Reading a nanobody interface one mutant at a time

The target is an anti-sigma factor antagonist from a Spirochaetota bacterium.

Target sequence: MVTVENNTITLHCEKATPDDKVEVEYAVERLLLSGATVIYFDLSKTIYLPSTLMGYLMWKKQDLQKKGKDIQIIAISSSLRKVFEETRLIEFFGIK

Starting nanobody, numbered sequentially from its first residue: QVQLQESGGGLVQAGGSLRLSCAASGTISNYIFMGWYRQAPGKEREFVATIMRAGEKFYADSVKGRFTISRDNAKNTVYLQMNSLKPEDTAVYYCAVLLDGGRYEIYWGQGTQVTVSS

Predicted starting complex, target first:
């Protein structure tokens, strides 16, 4: 399940699925149509992202940045943090 | 188990070119991305380039326009073509593969030295 509040998309699932990717894509497009320039993700509850969702987030951030917009991840689970640090996805997504 | 073997490093003059290769052994059908990172003496390892399973490519700003990542799916090999090399590109270059085996697992090569003389 995916929710949207204050330009922030929250994934409530522990293990994200392809259906969650569809919900994420829809949420992103709706926020863009409503005038959002930076879209935030809260992944603090999620310990697993399927490769298609990871690929979408990376690609979409790059695409939006060409248009003066952005995606940032404001929180990740501790389970994802070490790999994101080793791969420099912390810096890529602006994670604190 | 996955093992990565880099090749193609060496000494080159500024403005020159090198092509790095990284062959993966073992099963990587579940990979998320393959890529290149580098570490200069006294610095943290930094991102250089990645290629996603679906083909999307990402580059650090410092190498955009000079470096090109590519892969050969049949050989489980990723390449880094490095053109217009600068002394600041001097580093050990590491190949990496991020796998999705139900949790994320990162595998690293041993590294290959690239030295760019002025």
């Amino acid at each position: 399940m995916v929710t949207v509040e204050n330009n922030t998309i929250t994934l409530h699932c522990e293990k994200a699925t392809p259906d969650d990717k569809v919900e994420v894509e829809y949420a992103v497009e709706r926020l863009l149509l409503s005038g959002a320039t930076v879209i935030y993700f809260d992944l603090s509850k999620t310990i697993y992202l399927p490769s298609t969702l990871m690929g979408y987030l990376m690609w979409k951030k790059q695409d939006l940045q060409k248009k003066g917009k952005d995606i940032q991840i404001i929180a990740i689970s501790s389970s994802l943090r070490k790999v994101f640090e080793e791969t420099r996805l912390i810096e890529f997504f602006g994670i604190k | 188990q996955v093992q990565l073997q880099e090749s193609g490093g060496g000494l080159v003059q500024a403005g020159g070119s090198l092509r790095l290769s990284c062959a993966a052994s073992g099963t990587i059908s579940n990979y998320i991305f393959m890529g290149w990172y580098r570490q200069a003496p006294g610095k943290e390892r930094e991102f250089v380039a990645t290629i996603m399973r679906a083909g999307e490519k990402f580059y650090a700003d410092s190498v955009k326009g000079r470096f090109t990542i590519s892969r050969d799916n049949a050989k489980n090999t990723v390449y880094l073509q490095m053109n217009s090399l600068k002394p600041e590109d001097t580093a050990v270059y590491y190949c990496a593969v991020l796998l999705d085996g139900g949790r994320y697992e990162i595998y690293w090569g041993q590294g290959t030295q690239v030295t760019v003389s002025s």

Every structure and every binding effect described here is computed, not measured; the effects are plausible, but they remain predictions.

Is Phe58Leu plus Tyr104Met tolerated without loss of affinity?

Prediction: no, affinity is lost, and the running best stays as it is. Phe58, in CDR2, packs on target residues Met58, Trp59, Gln62 and Phe92; Leu58 no longer reaches Trp59. Tyr104, in CDR3, packs on target Tyr48, Leu49, Met54, Leu80 and Val83, and its side chain hydrogen-bonds to the backbone of Leu49. Met104 keeps Met54 and Val83, adds Phe84, and loses the rest. A likely reason is that both mutations remove an aromatic ring, and methionine cannot replace the tyrosine's hydrogen bond. The two effects are not separated.

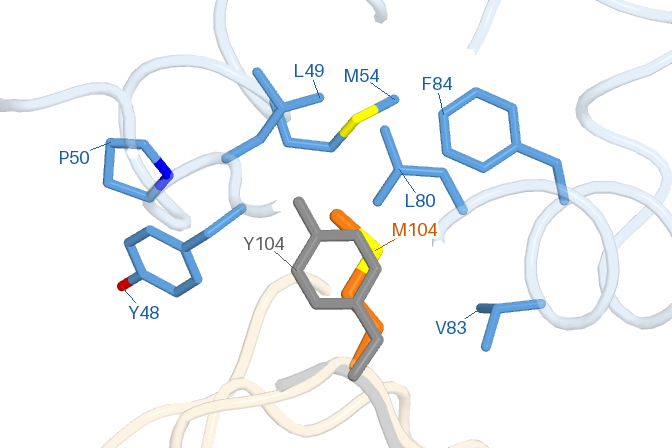
Close-up of Tyr104Met, old side chain gray, new one orange, with target residues Tyr48, Leu49, Pro50, Met54, Leu80, Val83 and Phe84 in blue. The close-ups each come from a single predicted structure, whose polar contacts are dashed; the text follows the consensus of the predictions, so the two can differ.

Quick sanity check on Met52Thr with Phe58Leu: gain, loss, or wash?

Prediction: loss, and a large one, so the mutant is dropped. Both residues sit in CDR2. In the running best, Met52 packs on target Met58, next to the broader contact made by Phe58. The mutant's placement on the target is too uncertain to read new contacts from. One inference is that threonine, shorter and more polar than methionine, suits a greasy neighbor like Met58 poorly. Phe58Leu is present too, so the blame is shared.

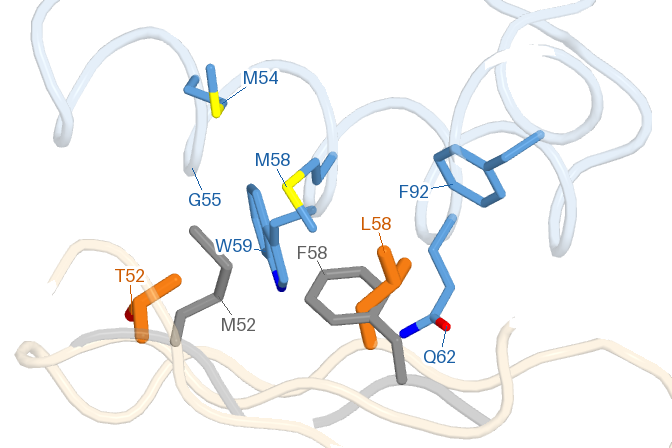
Close-up of Phe58Leu and Met52Thr with target residues Met54, Gly55, Met58, Trp59, Gln62 and Phe92.

Is the Phe58Tyr, Gly102Phe variant a stronger binder than the running best?

Prediction: no, much weaker; the running best is unchanged. Tyrosine keeps the ring of Phe58 but adds a polar hydroxyl, which may be unwelcome among target Met58, Trp59 and Phe92. Gly102, in CDR3, only grazes target Tyr48, and phenylalanine puts a large side chain where there was none. Either change could be at fault, and the modelled complex is not reliable enough to say which.

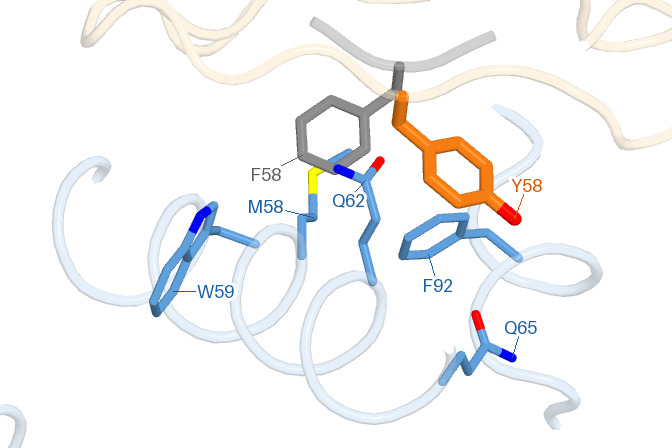
Close-up of Phe58Tyr with target residues Met58, Trp59, Gln62, Gln65 and Phe92.

Is Phe58Leu plus Leu98Lys tolerated without loss of affinity?

Prediction: no, affinity is lost by a wide margin, and the mutant is not kept. Leu98 lies in CDR3 and has only a marginal contact with target Val83. Lysine brings a positive charge toward that nonpolar residue, a plausible penalty. Phe58Leu again gives up an aromatic ring in CDR2. No dependable bound arrangement emerges, so the contacts cannot divide the loss between the two.

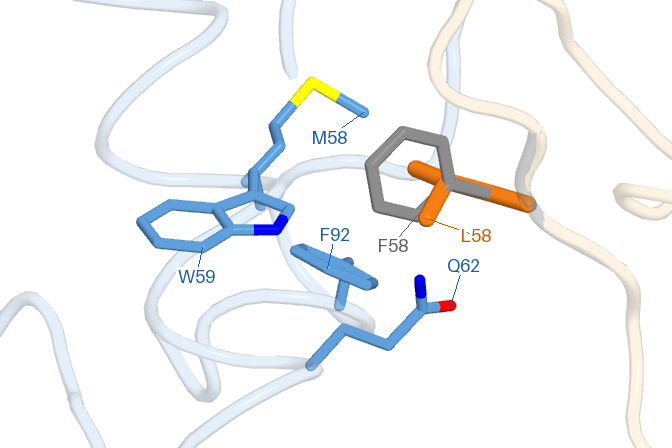
Close-up of Phe58Leu, the variant laid onto the earlier design's pose, with target residues Met58, Trp59, Gln62 and Phe92.

Quick sanity check on Thr50Ser with Phe58Tyr: gain, loss, or wash?

Prediction: loss, again large; the running best carries on. Thr50, in CDR2, makes slight contact with target Met58, and serine differs from it only by a missing methyl group. Phe58 has far more contact to lose. The added hydroxyl of Tyr58 is therefore the likelier problem, as an inference, but the two mutations arrive together and the model does not settle on a binding position.

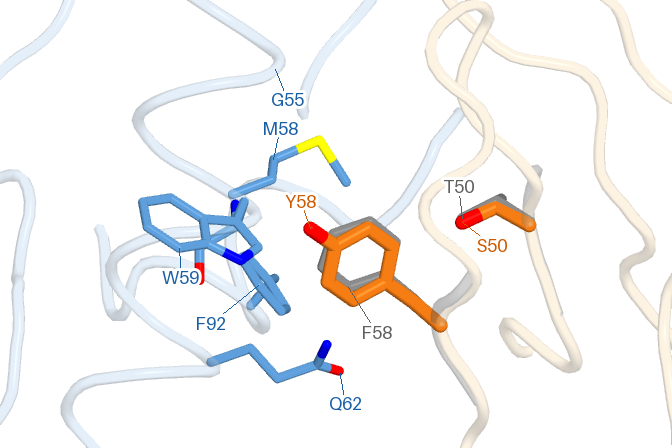
Close-up of Phe58Tyr and Thr50Ser, the variant laid onto the earlier design's pose, with target residues Gly55, Met58, Trp59, Gln62 and Phe92.

Is the Glu56Pro, Leu98Ser variant a stronger binder than the running best?

Prediction: no, far weaker, so neither mutation is carried forward. Glu56, in CDR2, packs on target Trp59. Proline restricts the backbone, which may disturb the shape of the loop. In CDR3, Leu98Ser swaps a nonpolar side chain for a small polar one near target Val83. The contacts of the mutant are too unsure to show which change matters more.

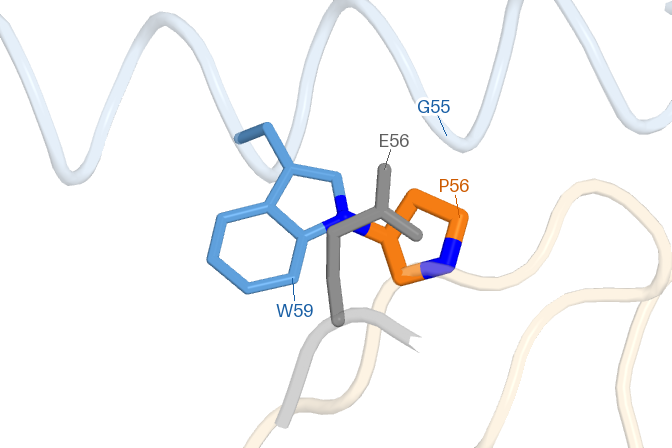
Close-up of Glu56Pro with target residues Gly55 and Trp59.

Is Thr50Ala plus Phe58Gln tolerated without loss of affinity?

Prediction: no, affinity is lost heavily, and the running best holds. Glutamine at position 58 is polar and has no ring, so it is a poor stand-in for the phenylalanine that packs on target Met58, Trp59, Gln62 and Phe92. That is the probable reason. Thr50Ala trims a residue with little contact of its own, though its share cannot be ruled out. Where this mutant would sit is unclear.

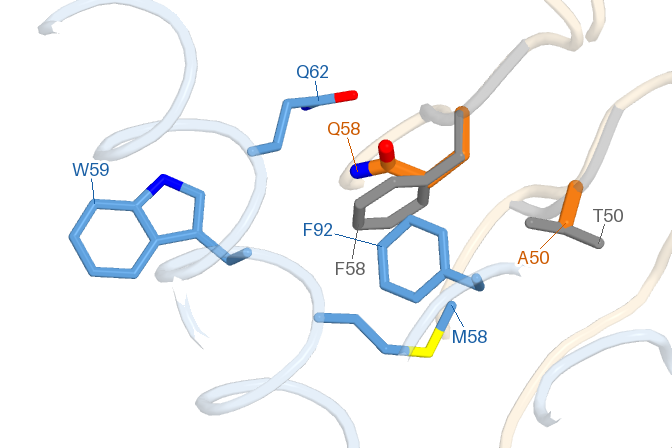
Close-up of Phe58Gln and Thr50Ala, the variant laid onto the earlier design's pose, with target residues Met58, Trp59, Gln62 and Phe92.

Quick sanity check on Ser29Thr with Lys57Ile: gain, loss, or wash?

Prediction: loss, this time plain rather than large; the mutant is set aside. Residue 29, in CDR1, has no steady contact with the target before or after. Lys57, in CDR2, merely brushes target Gln62, whereas the backbone of Ile57 hydrogen-bonds to it. That looks like an improvement, so the contacts do not explain the weaker predicted binding.

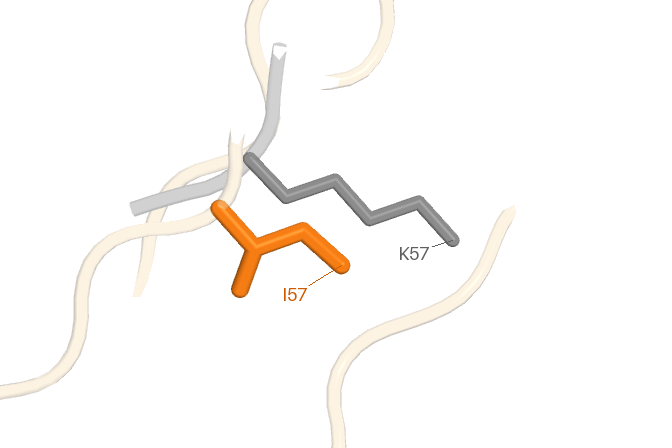
Close-up of Lys57Ile, with no target residue close enough to be drawn.

Is the Glu56Val, Lys57Thr variant a stronger binder than the running best?

Prediction: yes, stronger, and it becomes the new running best. Val56 still packs on target Trp59, and the backbone of Thr57 hydrogen-bonds to target Gln62. Elsewhere, Asp100 in CDR3 now packs on target Ser51, while Phe58 gives up Trp59. A likely contribution is that valine offers Trp59 a nonpolar surface in place of a charged one. The pair is only seen together, so the gain belongs to both.

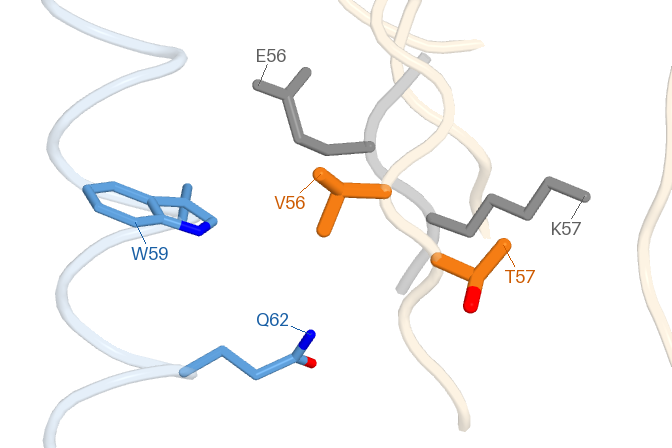
Close-up of Glu56Val and Lys57Thr with target residues Trp59 and Gln62.

Is Met52Phe plus Thr57Ile tolerated without loss of affinity?

Prediction: no, affinity is lost, and by a large amount; the running best keeps Met52 and Thr57. Met52 now packs on target Gly55 and Met58. Phenylalanine is bulkier and more rigid, and may not fit in the same space. Thr57, whose backbone hydrogen-bonds to target Gln62, changes as well. The mutant has no trustworthy pose, so the fate of that bond is unknown and the cause stays shared.

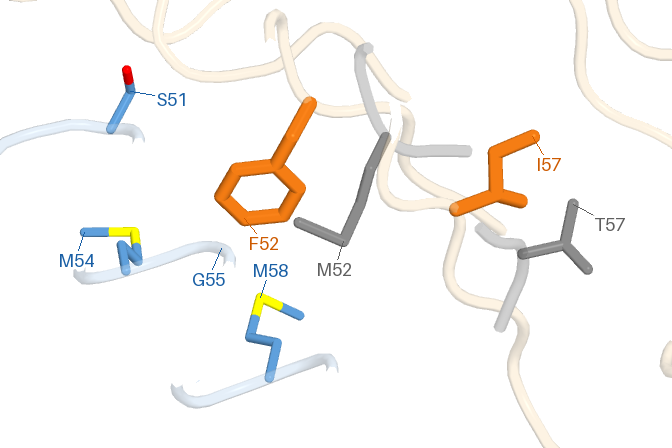
Close-up of Met52Phe and Thr57Ile with target residues Ser51, Met54, Gly55 and Met58.

Quick sanity check on Met52Leu with Gly101Arg: gain, loss, or wash?

Prediction: gain, and this mutant is the new running best. Leu52 keeps the packing on target Gly55 and Met58. Arg101, in CDR3, has no steady target contact, just like the glycine before it. Nearby, Ile32 in CDR1 adds target Met54 and Tyr104 adds Leu80, while Ile106 in CDR3 loses Glu86. Leucine probably works because it stays nonpolar and of moderate size. What Arg101 adds, if anything, the contacts do not show.

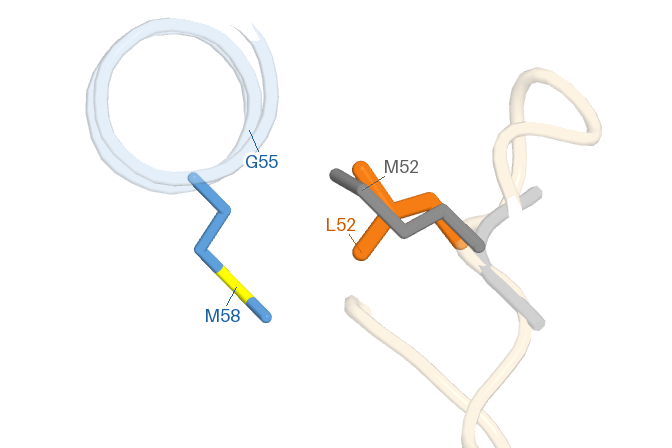
Close-up of Met52Leu with target residues Gly55 and Met58.

Is the Phe33Leu, Val56Met variant a stronger binder than the running best?

Prediction: no, much weaker, and it goes no further. Phe33, in CDR1, packs on target Met58 and Thr87; Val56 packs on Trp59. Leucine has no aromatic ring, so it may cover those two target residues less well. Methionine at 56 is nonpolar like valine but longer and more flexible. With no clear picture of the mutant in place, the loss cannot be assigned to one of them.

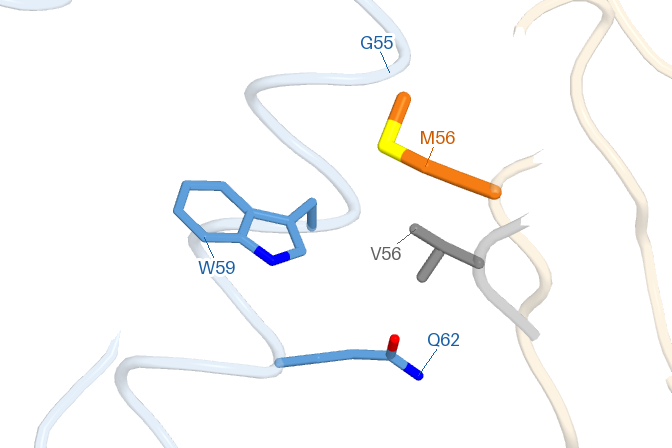
Close-up of Val56Met with target residues Gly55, Trp59 and Gln62.

Is Arg103Tyr plus Ile106Val tolerated without loss of affinity?

Prediction: yes, and affinity even improves; both mutations enter the running best. They sit in CDR3. Residue 103 touches target Tyr48 only lightly, before and after. Ile106 packs on target Thr87, and the slightly smaller Val106 packs on both Glu86 and Thr87. Tyr104 meanwhile picks up Tyr48 and lets go of Met54. The trimmer side chain at 106 may settle better against the target, but Arg103Tyr could also contribute.

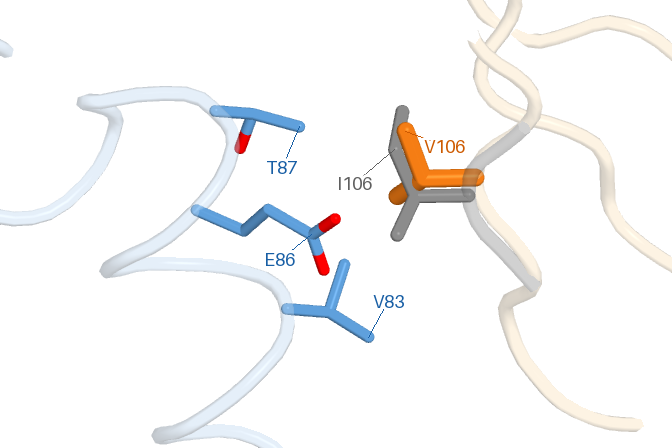
Close-up of Ile106Val with target residues Val83, Glu86 and Thr87.

Quick sanity check on Ile32Leu with Val106Trp: gain, loss, or wash?

Prediction: loss, a large one, so the running best stands. Leu32 keeps the packing on target Ser51 and Met54. Trp106 hydrogen-bonds with target Glu86 and packs on it, but no longer packs on Thr87, and the whole binder shifts. Phe33 loses Met58 and Leu89 in the process. Tryptophan is much larger than valine, and the shift may be the cost of making room for it. The new hydrogen bond does not make up for this in the prediction.

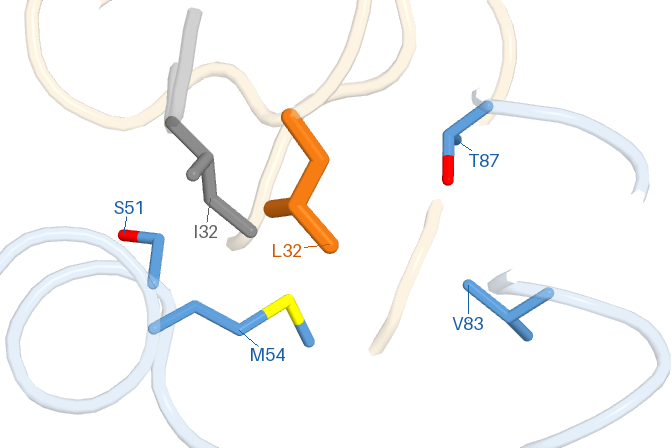
Close-up of Ile32Leu with target residues Ser51, Met54, Val83 and Thr87.

Is the Leu98Trp, Gly102Ala variant a stronger binder than the running best?

Prediction: no, far weaker, and it is left behind. Leu98 lies close to target Val83 and Leu89 with little real contact. Tryptophan is nonpolar enough for such neighbors but much bigger, so crowding is a reasonable suspicion. Gly102Ala adds only a methyl group near target Tyr48, yet glycine's extra backbone freedom is lost with it. The model gives no firm placement to decide between them.

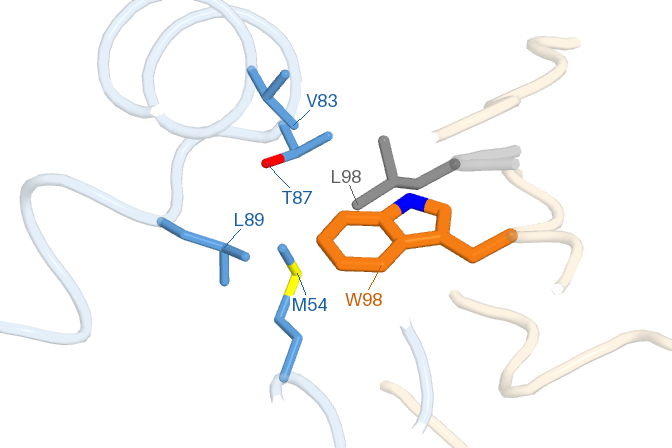
Close-up of Leu98Trp with target residues Met54, Val83, Thr87 and Leu89.

Is Phe58Leu plus Gly102Leu tolerated without loss of affinity?

Prediction: no, affinity is lost, with a large drop; the running best still has Phe58 and Gly102. Here the contacts can be read. Leu58 holds on to target Gln62 and Phe92 but loses Met58, and Phe33 loses Leu89. Leu102 touches Tyr48 as lightly as the glycine does. The smaller, ringless side chain at 58 plausibly accounts for part of the loss, though Gly102Leu may add to it.

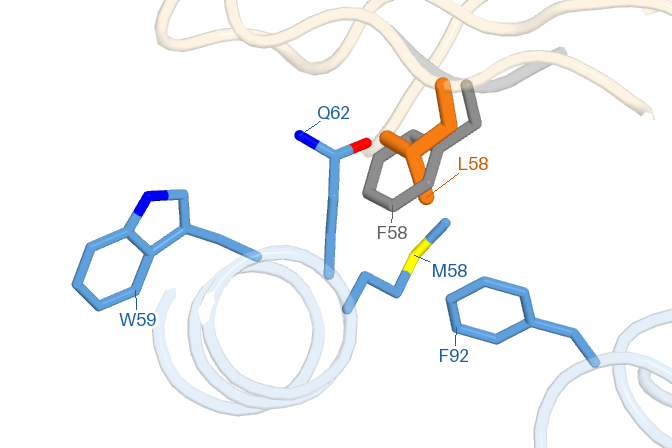
Close-up of Phe58Leu with target residues Met58, Trp59, Gln62 and Phe92.

Quick sanity check on Val56Asp with Val106Ile: gain, loss, or wash?

Prediction: loss, plain in size, and the mutant is not adopted. Asp56 still packs on target Trp59, but it brings a negative charge to a mostly nonpolar surface, a likely handicap. Ile106 packs on Thr87 and loses Glu86. Two contacts appear elsewhere: Glu44, in the framework, forms a salt bridge with target Arg88, and Tyr104 packs on Met54. Neither is enough to offset the predicted loss.

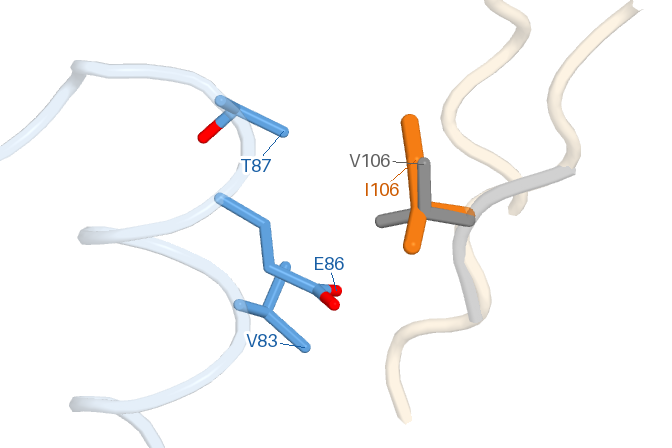
Close-up of Val106Ile with target residues Val83, Glu86 and Thr87.

The overall best is therefore the mutant that brought in Arg103Tyr and Ile106Val, on top of Glu56Val, Lys57Thr, Met52Leu and Gly101Arg. It is predicted to bind far more strongly than the starting nanobody, and its modelled interface is confident.

Final nanobody: QVQLQESGGGLVQAGGSLRLSCAASGTISNYIFMGWYRQAPGKEREFVATILRAGVTFYADSVKGRFTISRDNAKNTVYLQMNSLKPEDTAVYYCAVLLDRGYYEVYWGQGTQVTVSS

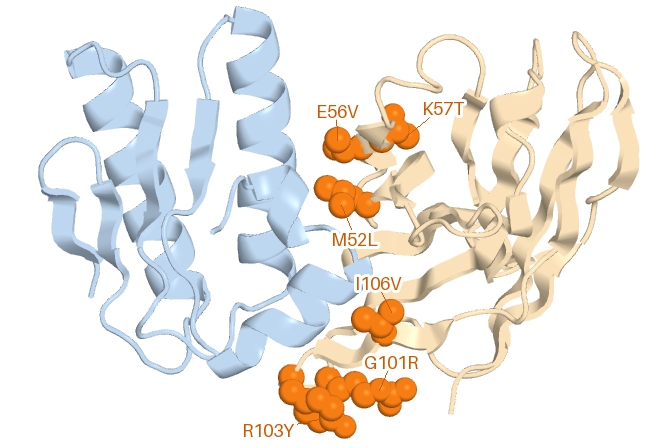
The whole final complex, target pale blue and binder pale orange, with the side chains that differ from the start shown as orange spheres.

What does this target want from a binder? The predictions favor a nonpolar, partly aromatic surface with a few well-placed hydrogen bonds.

Binder position 58 gives the most consistent lesson. Phenylalanine faces target Met58, Gln62 and Phe92, and leucine, tyrosine and glutamine all come out worse, always alongside a second mutation. Keep Phe58. Its neighbor at 52 favors a nonpolar side chain of moderate size against target Gly55 and Met58: leucine appears in a gain, threonine and phenylalanine in losses.

At 56, beside target Trp59, valine is favored over glutamate, while proline, methionine and aspartate all appear in weaker mutants. At 57, threonine is part of a gain and isoleucine of two losses, even though the isoleucine seen in a clear pose makes the same backbone hydrogen bond to Gln62. One added hydrogen bond does not guarantee a better binder.

In CDR3, Tyr104 fills the area around target Tyr48, Leu49, Leu80, Val83 and Phe84, and bonds to the Leu49 backbone; methionine there accompanies a loss. Position 106, against Glu86 and Thr87, favors compact valine over isoleucine and tryptophan. Leu98 and Gly102 touch the target little, yet every mutant that changes them fares far worse, so they are best left alone, though partner mutations keep that in doubt.

In CDR1, Phe33 and Ile32 are best kept, with the same caution. Tyr37, Arg45, Phe47, Asp100 and Trp108 also meet the target but are never mutated here, so their value is inferred from contacts alone.

Above all, avoid polar or charged side chains facing Met58, Trp59 and Phe92, and avoid oversized ones at 52 and 106.